# A nanobody against a plant B-like cyclin

The target is a B-like cyclin from Pentapetalae, a group of flowering plants, and the sequence shown may be a single domain of it. The site combines helices and loops, with a hydrophobic patch, exposed backbone and side chains of both charges. Every structure and outcome here is computed, and none rests on a binding measurement.

Target sequence: MIYTTIDTFYLTDQQLTNSPSRKDGIDEATETTLRIYGCDLIQESGILLRLPQAVIATAQVLFHRFYCKKSFAQFNVKKVAASCVWLASKLEENPRKARQVLIIFHRMECKRENLPMEYLDFYSKV

Starting nanobody: QVQLVESGGGLVQAEGSLRLSCLVSGDIFRDGTLGWYRQAPGKQREFVARIFHADITSYADSVRGRFTISKDNSKKTLYLQMGSLQPEDTAVYYCRLSDGKSYWGQGTQVTVSS

The two are predicted to dock like this:
């Protein structure tokens, strides 16, 4: 567990009151829900990619930092989570290829949304 | 090129219902955050509803409980089910997709008569 209802752990007072998400009309409860959802995606994908917990934790920190600077209204949680997993793996010297990460996120999306794997056409975007 | 095309607007009596649709061309439908905004005459454009995931949505206070946002990934279509409509809901309604960059539709007029 990296961030829960105490998701202000590494934020300044200024970031808490002037976050880009708050400016876009996203209330604190919704933002907390989105942060938990993104961290769950990172945790699940990290386990499936057989990444060490240290890498998973780094990815989750990167995810929270990203959304201190960017709004959930403007950047898709799934895409950001995938990017954070990939970047964390590279930073912690336990790299996974971008394609590897995207395939895992594709599988997770199909399972969670009960969609056929080929339906998402995810690989054509890489 | 990404295009957003709204439809389903029109004239309706107070307490009536309408369903707006927004068809998104291009392959970024799943990549973006989708929402509805509206602009009444003489007012600034305002947020109405946003969908992040099927179970994670956000609404302006003025429409909470009356409007429902949803999407159909297979049809690349965003929906807004509007119920219990009031004259104050009269506006041009815009579909928005954001993926770091914002894409807007041309809007669809909703007019609610008393």

Numbering runs sequentially along each chain and follows no antibody scheme. In the starting model, the binder's CDR2 loop lays Phe52, His53 and Ile56 against a patch that includes target Ile26, Leu34, Tyr37 and Phe72. CDR1 pairs Arg30 with target Glu109 and Glu113, while CDR3 meets target Gln74 and Lys79. Each variant is made from the current lead, initially this starting design, and compared with it.

## Around the target's Phe72–Asn76 loop

S98Y, in CDR3, comes out behind in the prediction. Binder Ser98 rests against target Gln74, and the tyrosine adds contact with target Ala73 and a hydrogen bond to the Gln74 backbone. However, the pose shifts. Although some contacts form elsewhere, binder Thr33 loses its hold on target Phe72 and Ala73, so making room for the ring may cost more than it returns.

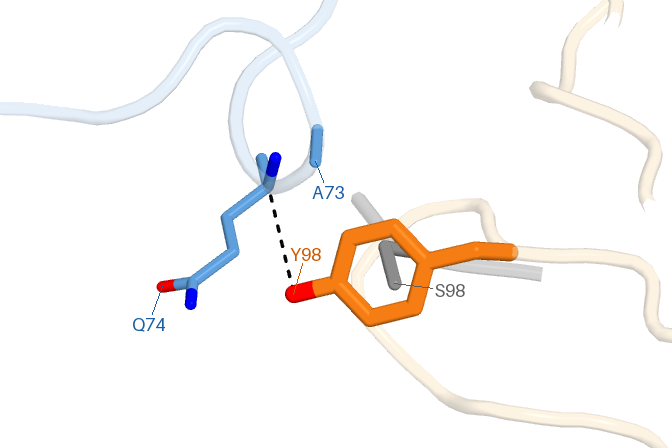
S98Y beside target Ala73 and Gln74, with the old side chain in gray, the new one in orange and target residues in blue. Only one of the repeated predictions is pictured each time, with dashes for its possible hydrogen bonds; only those that persist from model to model count as bonds in the text.

The CDR2 mutation F52H also falls behind the current lead. Histidine touches the same target residues as phenylalanine (Ile26, Leu34 and Phe72) and adds a hydrogen bond to the Phe72 backbone. A likely explanation is that a smaller, more polar ring suits this greasy patch less well, and the bond does not compensate.

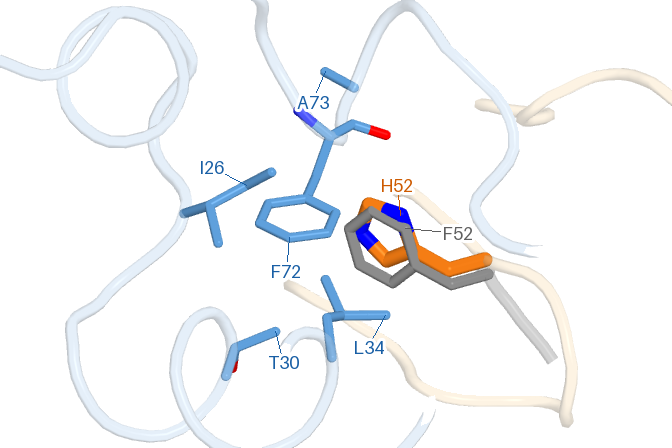
F52H among target Ile26, Thr30, Leu34, Phe72 and Ala73.

With G100D in CDR3, the prediction puts the variant behind. Binder Gly100 makes a backbone-to-backbone hydrogen bond with target Gln74, whereas aspartate only grazes that residue. Binder Thr33 also lets go of target Phe72 and Ala73. A new salt bridge from binder Arg64 to target Asp27 is not enough to offset the change. Glycine may allow a backbone shape that aspartate resists.

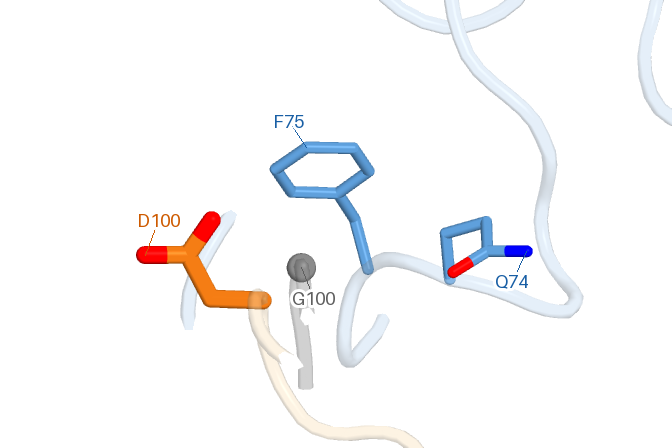
G100D next to target Gln74 and Phe75.

T33F, in CDR1, comes out behind. Binder Thr33 touches target Ala73 and hydrogen-bonds to the Phe72 backbone. Phenylalanine gives up that bond and spreads along target Ala73, Gln74, Phe75 and Asn76. Its bulk seems to displace its neighbours: binder Arg50 leaves Ala73, binder Ser98 leaves Gln74, and binder Asp99 loses its salt bridge with target Lys79.

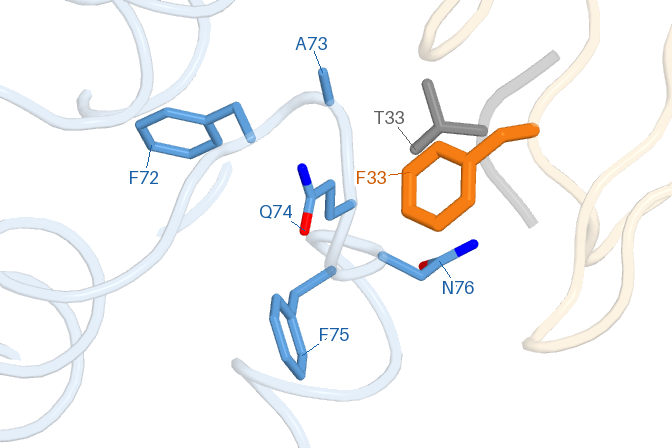
T33F along the target loop from Phe72 to Asn76.

## CDR1 and the edge of the site

R30Y comes out about level with the current lead and is not kept. Binder Arg30 forms salt bridges with target Glu109 and Glu113 and touches Leu120, while tyrosine lies against target Leu115, Pro116 and Tyr119. The binder's framework Asn73 also loses its hydrogen bond to Glu113. New packing here and nearby appears to balance the lost polar contacts.

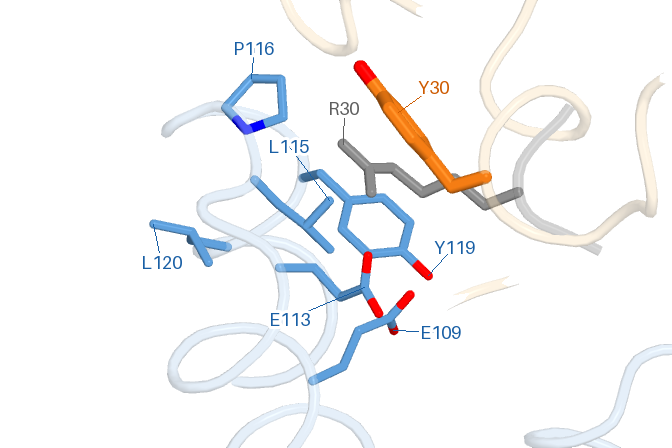
R30Y with target Glu109, Glu113, Leu115, Pro116, Tyr119 and Leu120.

The prediction is essentially unchanged by D27A, and the current lead stays. Neither aspartate nor alanine at binder position 27 holds a consistent contact with the target, which fits a side chain that contributes little in this pose.

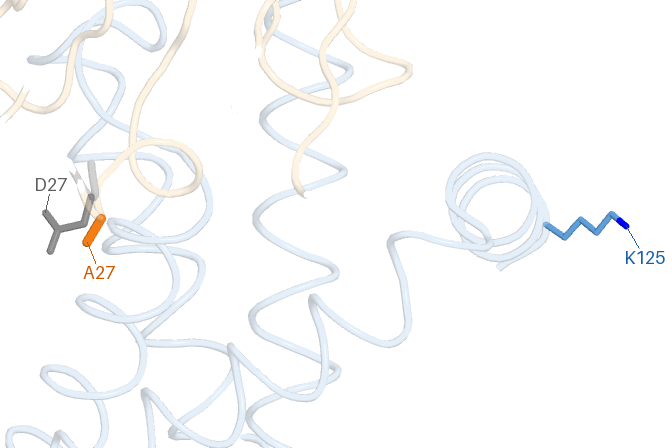
D27A shown with target Lys125.

## The hydrophobic patch and its adjoining loop

F52I lands far behind in the prediction. Where binder Phe52 sits among target Ile26, Leu34 and Phe72, the isoleucine variant cannot be placed reliably on the target, so there are no new contacts to read. Taken with F52H, this suggests that the patch needs a broad, nonpolar ring, and that hydrophobicity alone is insufficient.

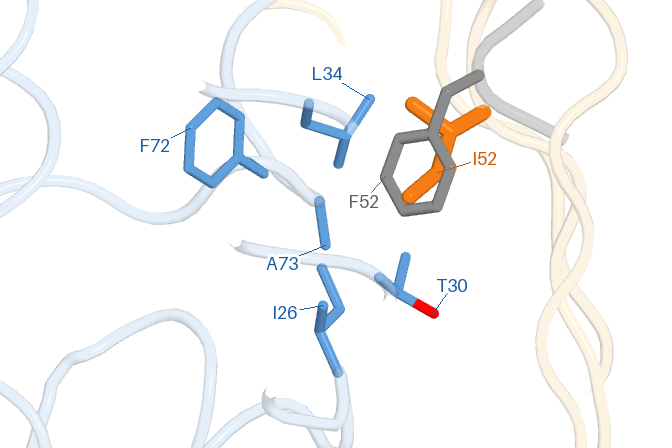
F52I shown with target Ile26, Thr30, Leu34, Phe72 and Ala73.

T33I comes out ahead and becomes the current lead. The binder loses threonine's hydrogen bond to the target Phe72 backbone, but extends its packing from target Ala73 to Gln74, Phe75 and Asn76. Phenylalanine reaches these same residues, yet with isoleucine the salt bridge from binder Asp99 to target Lys79 survives. Other contacts shift too, with binder Ala54 reaching target Tyr37 and binder Asn73 releasing target Glu113. A compact, branched side chain plausibly covers the loop with less crowding.

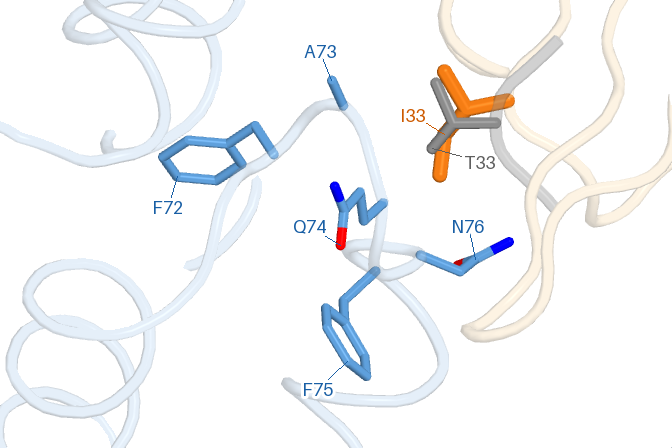
T33I beside target Phe72, Ala73, Gln74, Phe75 and Asn76.

On this background, S98T finishes about even and is not carried forward. In the current lead, binder Ser98 hydrogen-bonds to the backbone of target Gln74. Threonine leans against Gln74 instead, apparently a fair exchange.

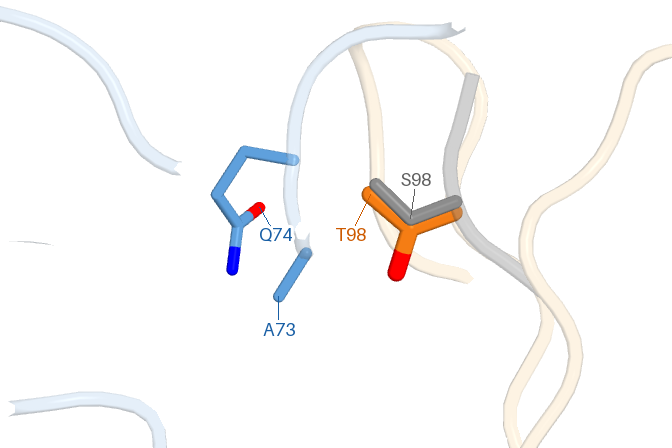
S98T near target Ala73 and Gln74.

The CDR1 variant D31L comes out behind in the prediction. Binder Asp31 here forms a salt bridge with target Lys78 and touches Lys79, although it also lies near the like-charged target Glu109. Leucine keeps only the hydrogen bond from its backbone to target Asn76, and binder Arg30 loses its salt bridge with target Glu113. The nearby lysines seem to favor an acid despite the glutamate.

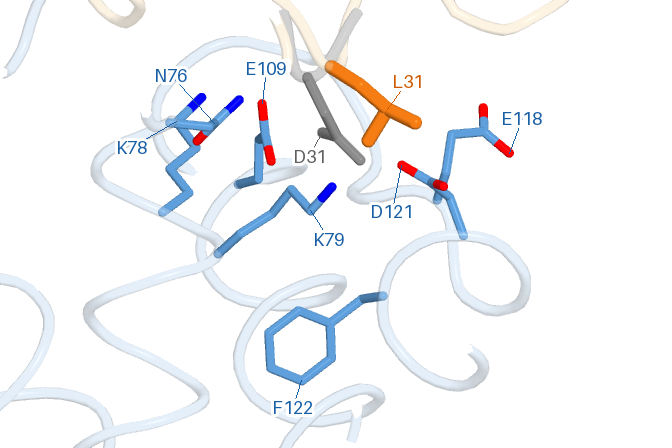
D31L with target residues including Asn76, Lys78, Lys79 and Glu109.

I33E drops behind the current lead. Glutamate hydrogen-bonds to target Asn76 and still touches Ala73, but lacks isoleucine's contacts with target Gln74 and Phe75. The salt bridge between binder Arg30 and target Glu113 also goes. Partly burying a charge while covering less of the loop is probably a poor trade.

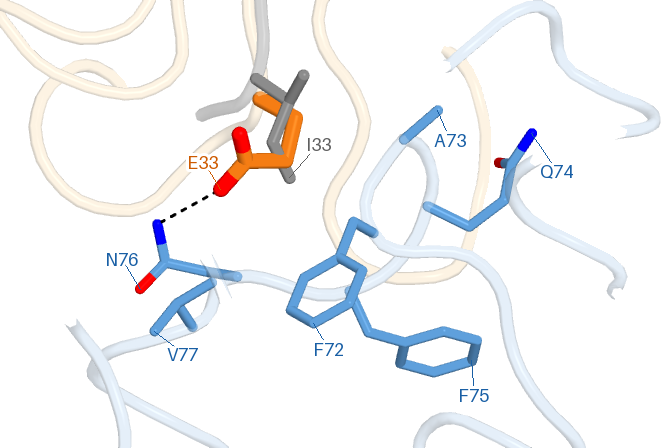
I33E along the target stretch from Phe72 to Val77.

## Polar contacts from target Gln74 to Lys79

The prediction places H53D, in CDR2, ahead, and it joins T33I in the current lead. Binder His53 rests against target Lys78, whereas aspartate lies against target Tyr37 and hydrogen-bonds to Asn76. A short hydrogen-bond acceptor appears to fit well here, and its negative charge may also suit the neighbouring lysine.

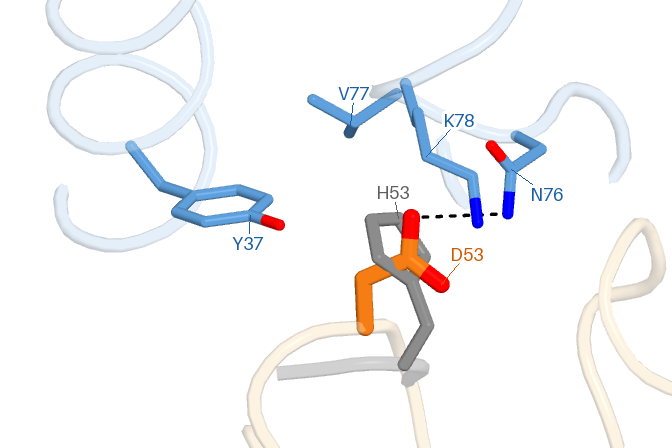
H53D among target Tyr37, Asn76, Val77 and Lys78.

S98W comes out far behind. Binder Ser98 now hydrogen-bonds to both the backbone and the side chain of target Gln74. Tryptophan retains the backbone bond and the packing, but not the side-chain bond. Further along, binder Ile33 loses target Phe75 and Asn76, and binder Asp53 loses its bond to Asn76. As with tyrosine, a large ring here seems to unsettle the binder's fit along the loop.

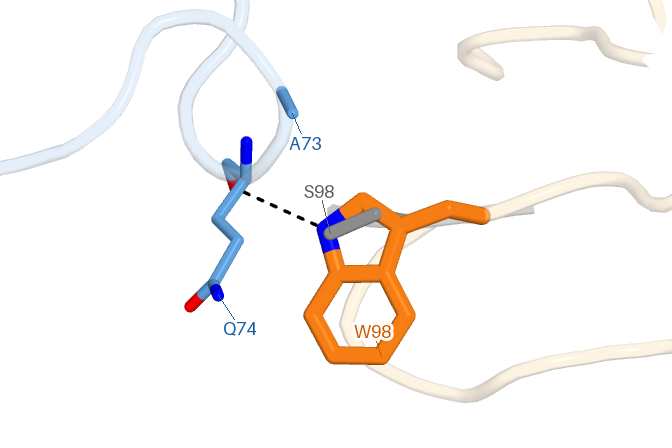
S98W beside target Ala73 and Gln74.

D31T leaves the variant behind in the prediction. In this background both aspartate and threonine touch target Lys79, so the local contacts do not explain the result. The loss of negative charge near the lysines may matter, as may the loss of the bond from binder Ser98 to the target Gln74 backbone.

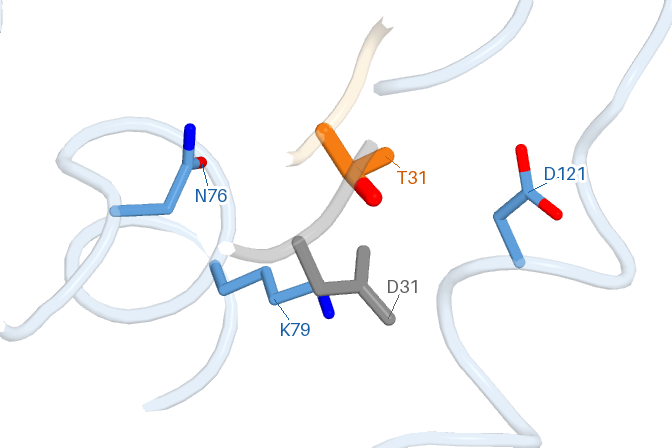
D31T with target Asn76, Lys79 and Asp121.

D53S also comes out behind. Serine keeps the contact with target Tyr37 but lacks aspartate's hydrogen bond to target Asn76. This suggests that the benefit of binder Asp53 comes from its carboxylate, beyond simply being smaller than histidine.

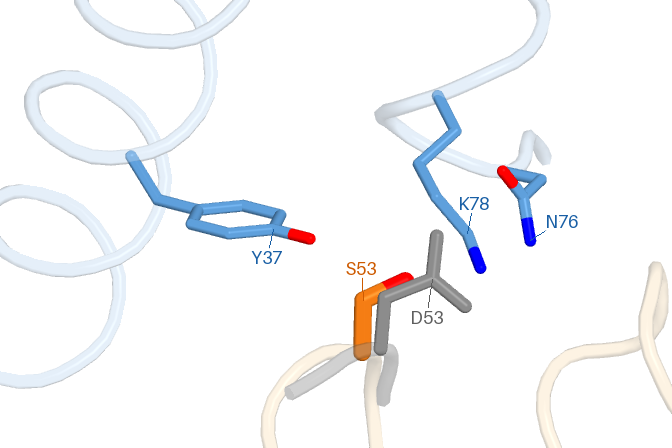
D53S near target Tyr37, Asn76 and Lys78.

## CDR2 on either side of the hydrophobic patch

S58N moves ahead in the prediction, giving a current lead of T33I+H53D+S58N. Binder Ser58 only brushes target Gly25, Ile26 and Thr30. Asparagine hydrogen-bonds to the Gly25 backbone and settles against Ile26 and Thr30. Its longer side chain appears to close a gap, and no contacts are lost elsewhere.

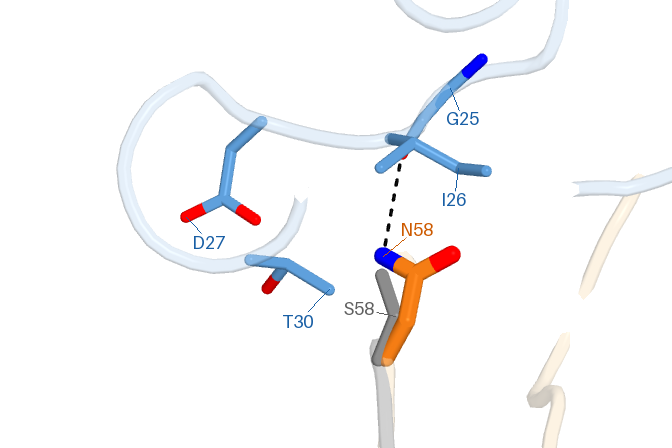
S58N facing target Gly25, Ile26, Asp27 and Thr30.

D53H, which restores the starting residue, comes out behind. In the current lead, binder Asp53 touches target Tyr37, hydrogen-bonds to Asn76 and forms a salt bridge with Lys78. Histidine keeps only the Tyr37 contact, and new hydrogen bonds from binder Asp31 and Ser102 do not make up the difference. The preference for aspartate therefore holds with or without S58N.

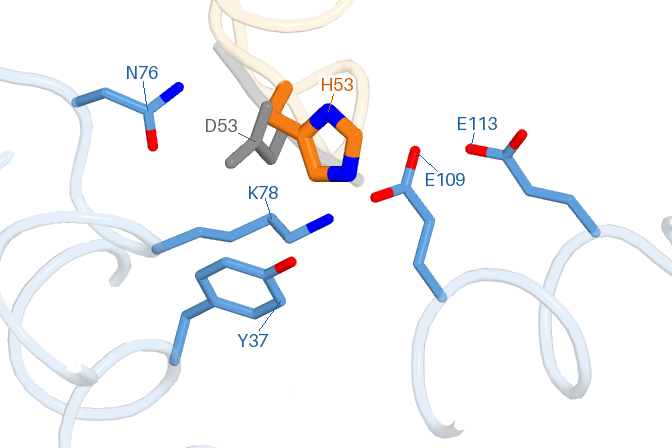
D53H with target Tyr37, Asn76, Lys78, Glu109 and Glu113.

## CDR3 and CDR1 around target Gln74

S98E is roughly tied with the current lead and is not adopted. Glutamate stays against target Gln74 without serine's hydrogen bonds, and binder Arg96 and Gly100 lose their bonds to that residue as well. The contacts do not explain why these losses cost so little.

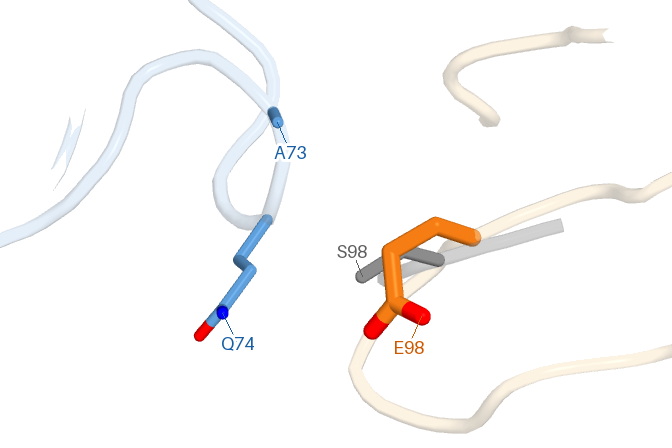
S98E next to target Ala73 and Gln74.

I33L comes out behind in the prediction. Leucine retains contact with target Gln74, Phe75 and Asn76 but misses Ala73. Hydrogen bonds also disappear from binder Asp53 to Asn76, from binder Arg96 to Gln74, and from binder Ser98 to the Gln74 backbone. Since leucine and isoleucine are isomers, shape is the likely cause, with branching close to the backbone fitting better.

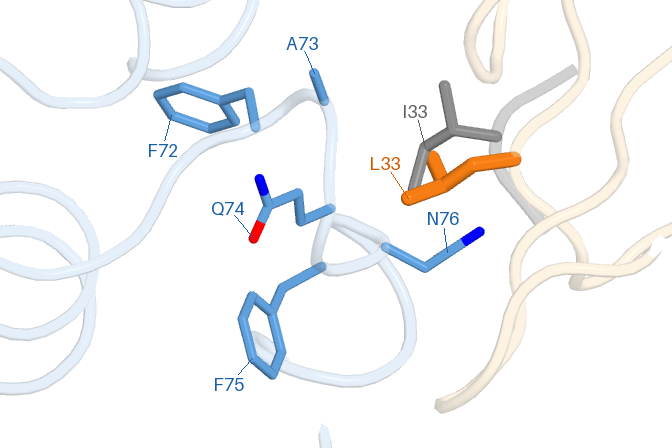
I33L along target Phe72, Ala73, Gln74, Phe75 and Asn76.

## The whole interface

The best design overall is T33I+H53D+S58N. It comes out far ahead of the starting nanobody in the prediction, and its interface is modelled with confidence.

Final sequence: QVQLVESGGGLVQAEGSLRLSCLVSGDIFRDGILGWYRQAPGKQREFVARIFDADITNYADSVRGRFTISKDNSKKTLYLQMGSLQPEDTAVYYCRLSDGKSYWGQGTQVTVSS

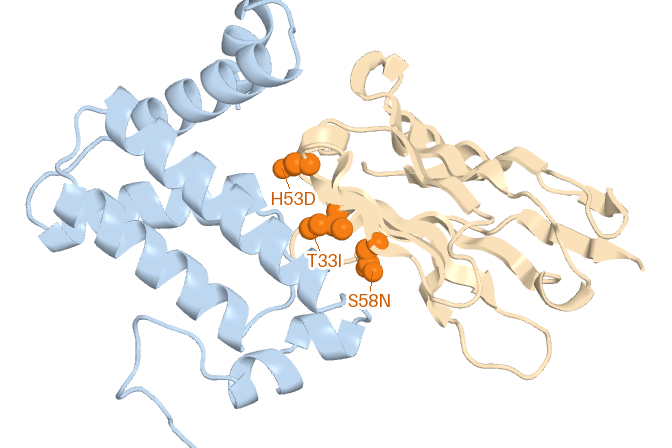
The whole final complex, with the target in pale blue, the binder in pale orange and the side chains of T33I+H53D+S58N as orange spheres.

The predictions favor a nonpolar aromatic ring at binder position 52, set among target Ile26, Leu34 and Phe72. Around it, they favor modest side chains matched to their surroundings: isoleucine at 33 along the target's Ala73–Asn76 stretch, aspartate at 53 for target Asn76 and Lys78, and asparagine at 58 to reach the target Gly25 backbone.

They also favor keeping binder Asp31 near the target's lysines and binder Gly100 beside target Gln74. Binder Arg50, Ile56 and Asp99 contact the target in both the starting and final models, though no variant tests them. There is some freedom elsewhere in the binder, with alanine tolerated at 27, tyrosine at 30, and threonine or glutamate at 98.

The mutations most strongly disfavored are isoleucine at binder position 52 and tryptophan at 98. The predictions also argue against histidine at 52, tyrosine at 98, phenylalanine, glutamate or leucine at 33, and removing the acid at 31 or 53. On this target, an added contact tends to be favored when the side chain suits the local chemistry and lets its neighbours keep their hold on the loop.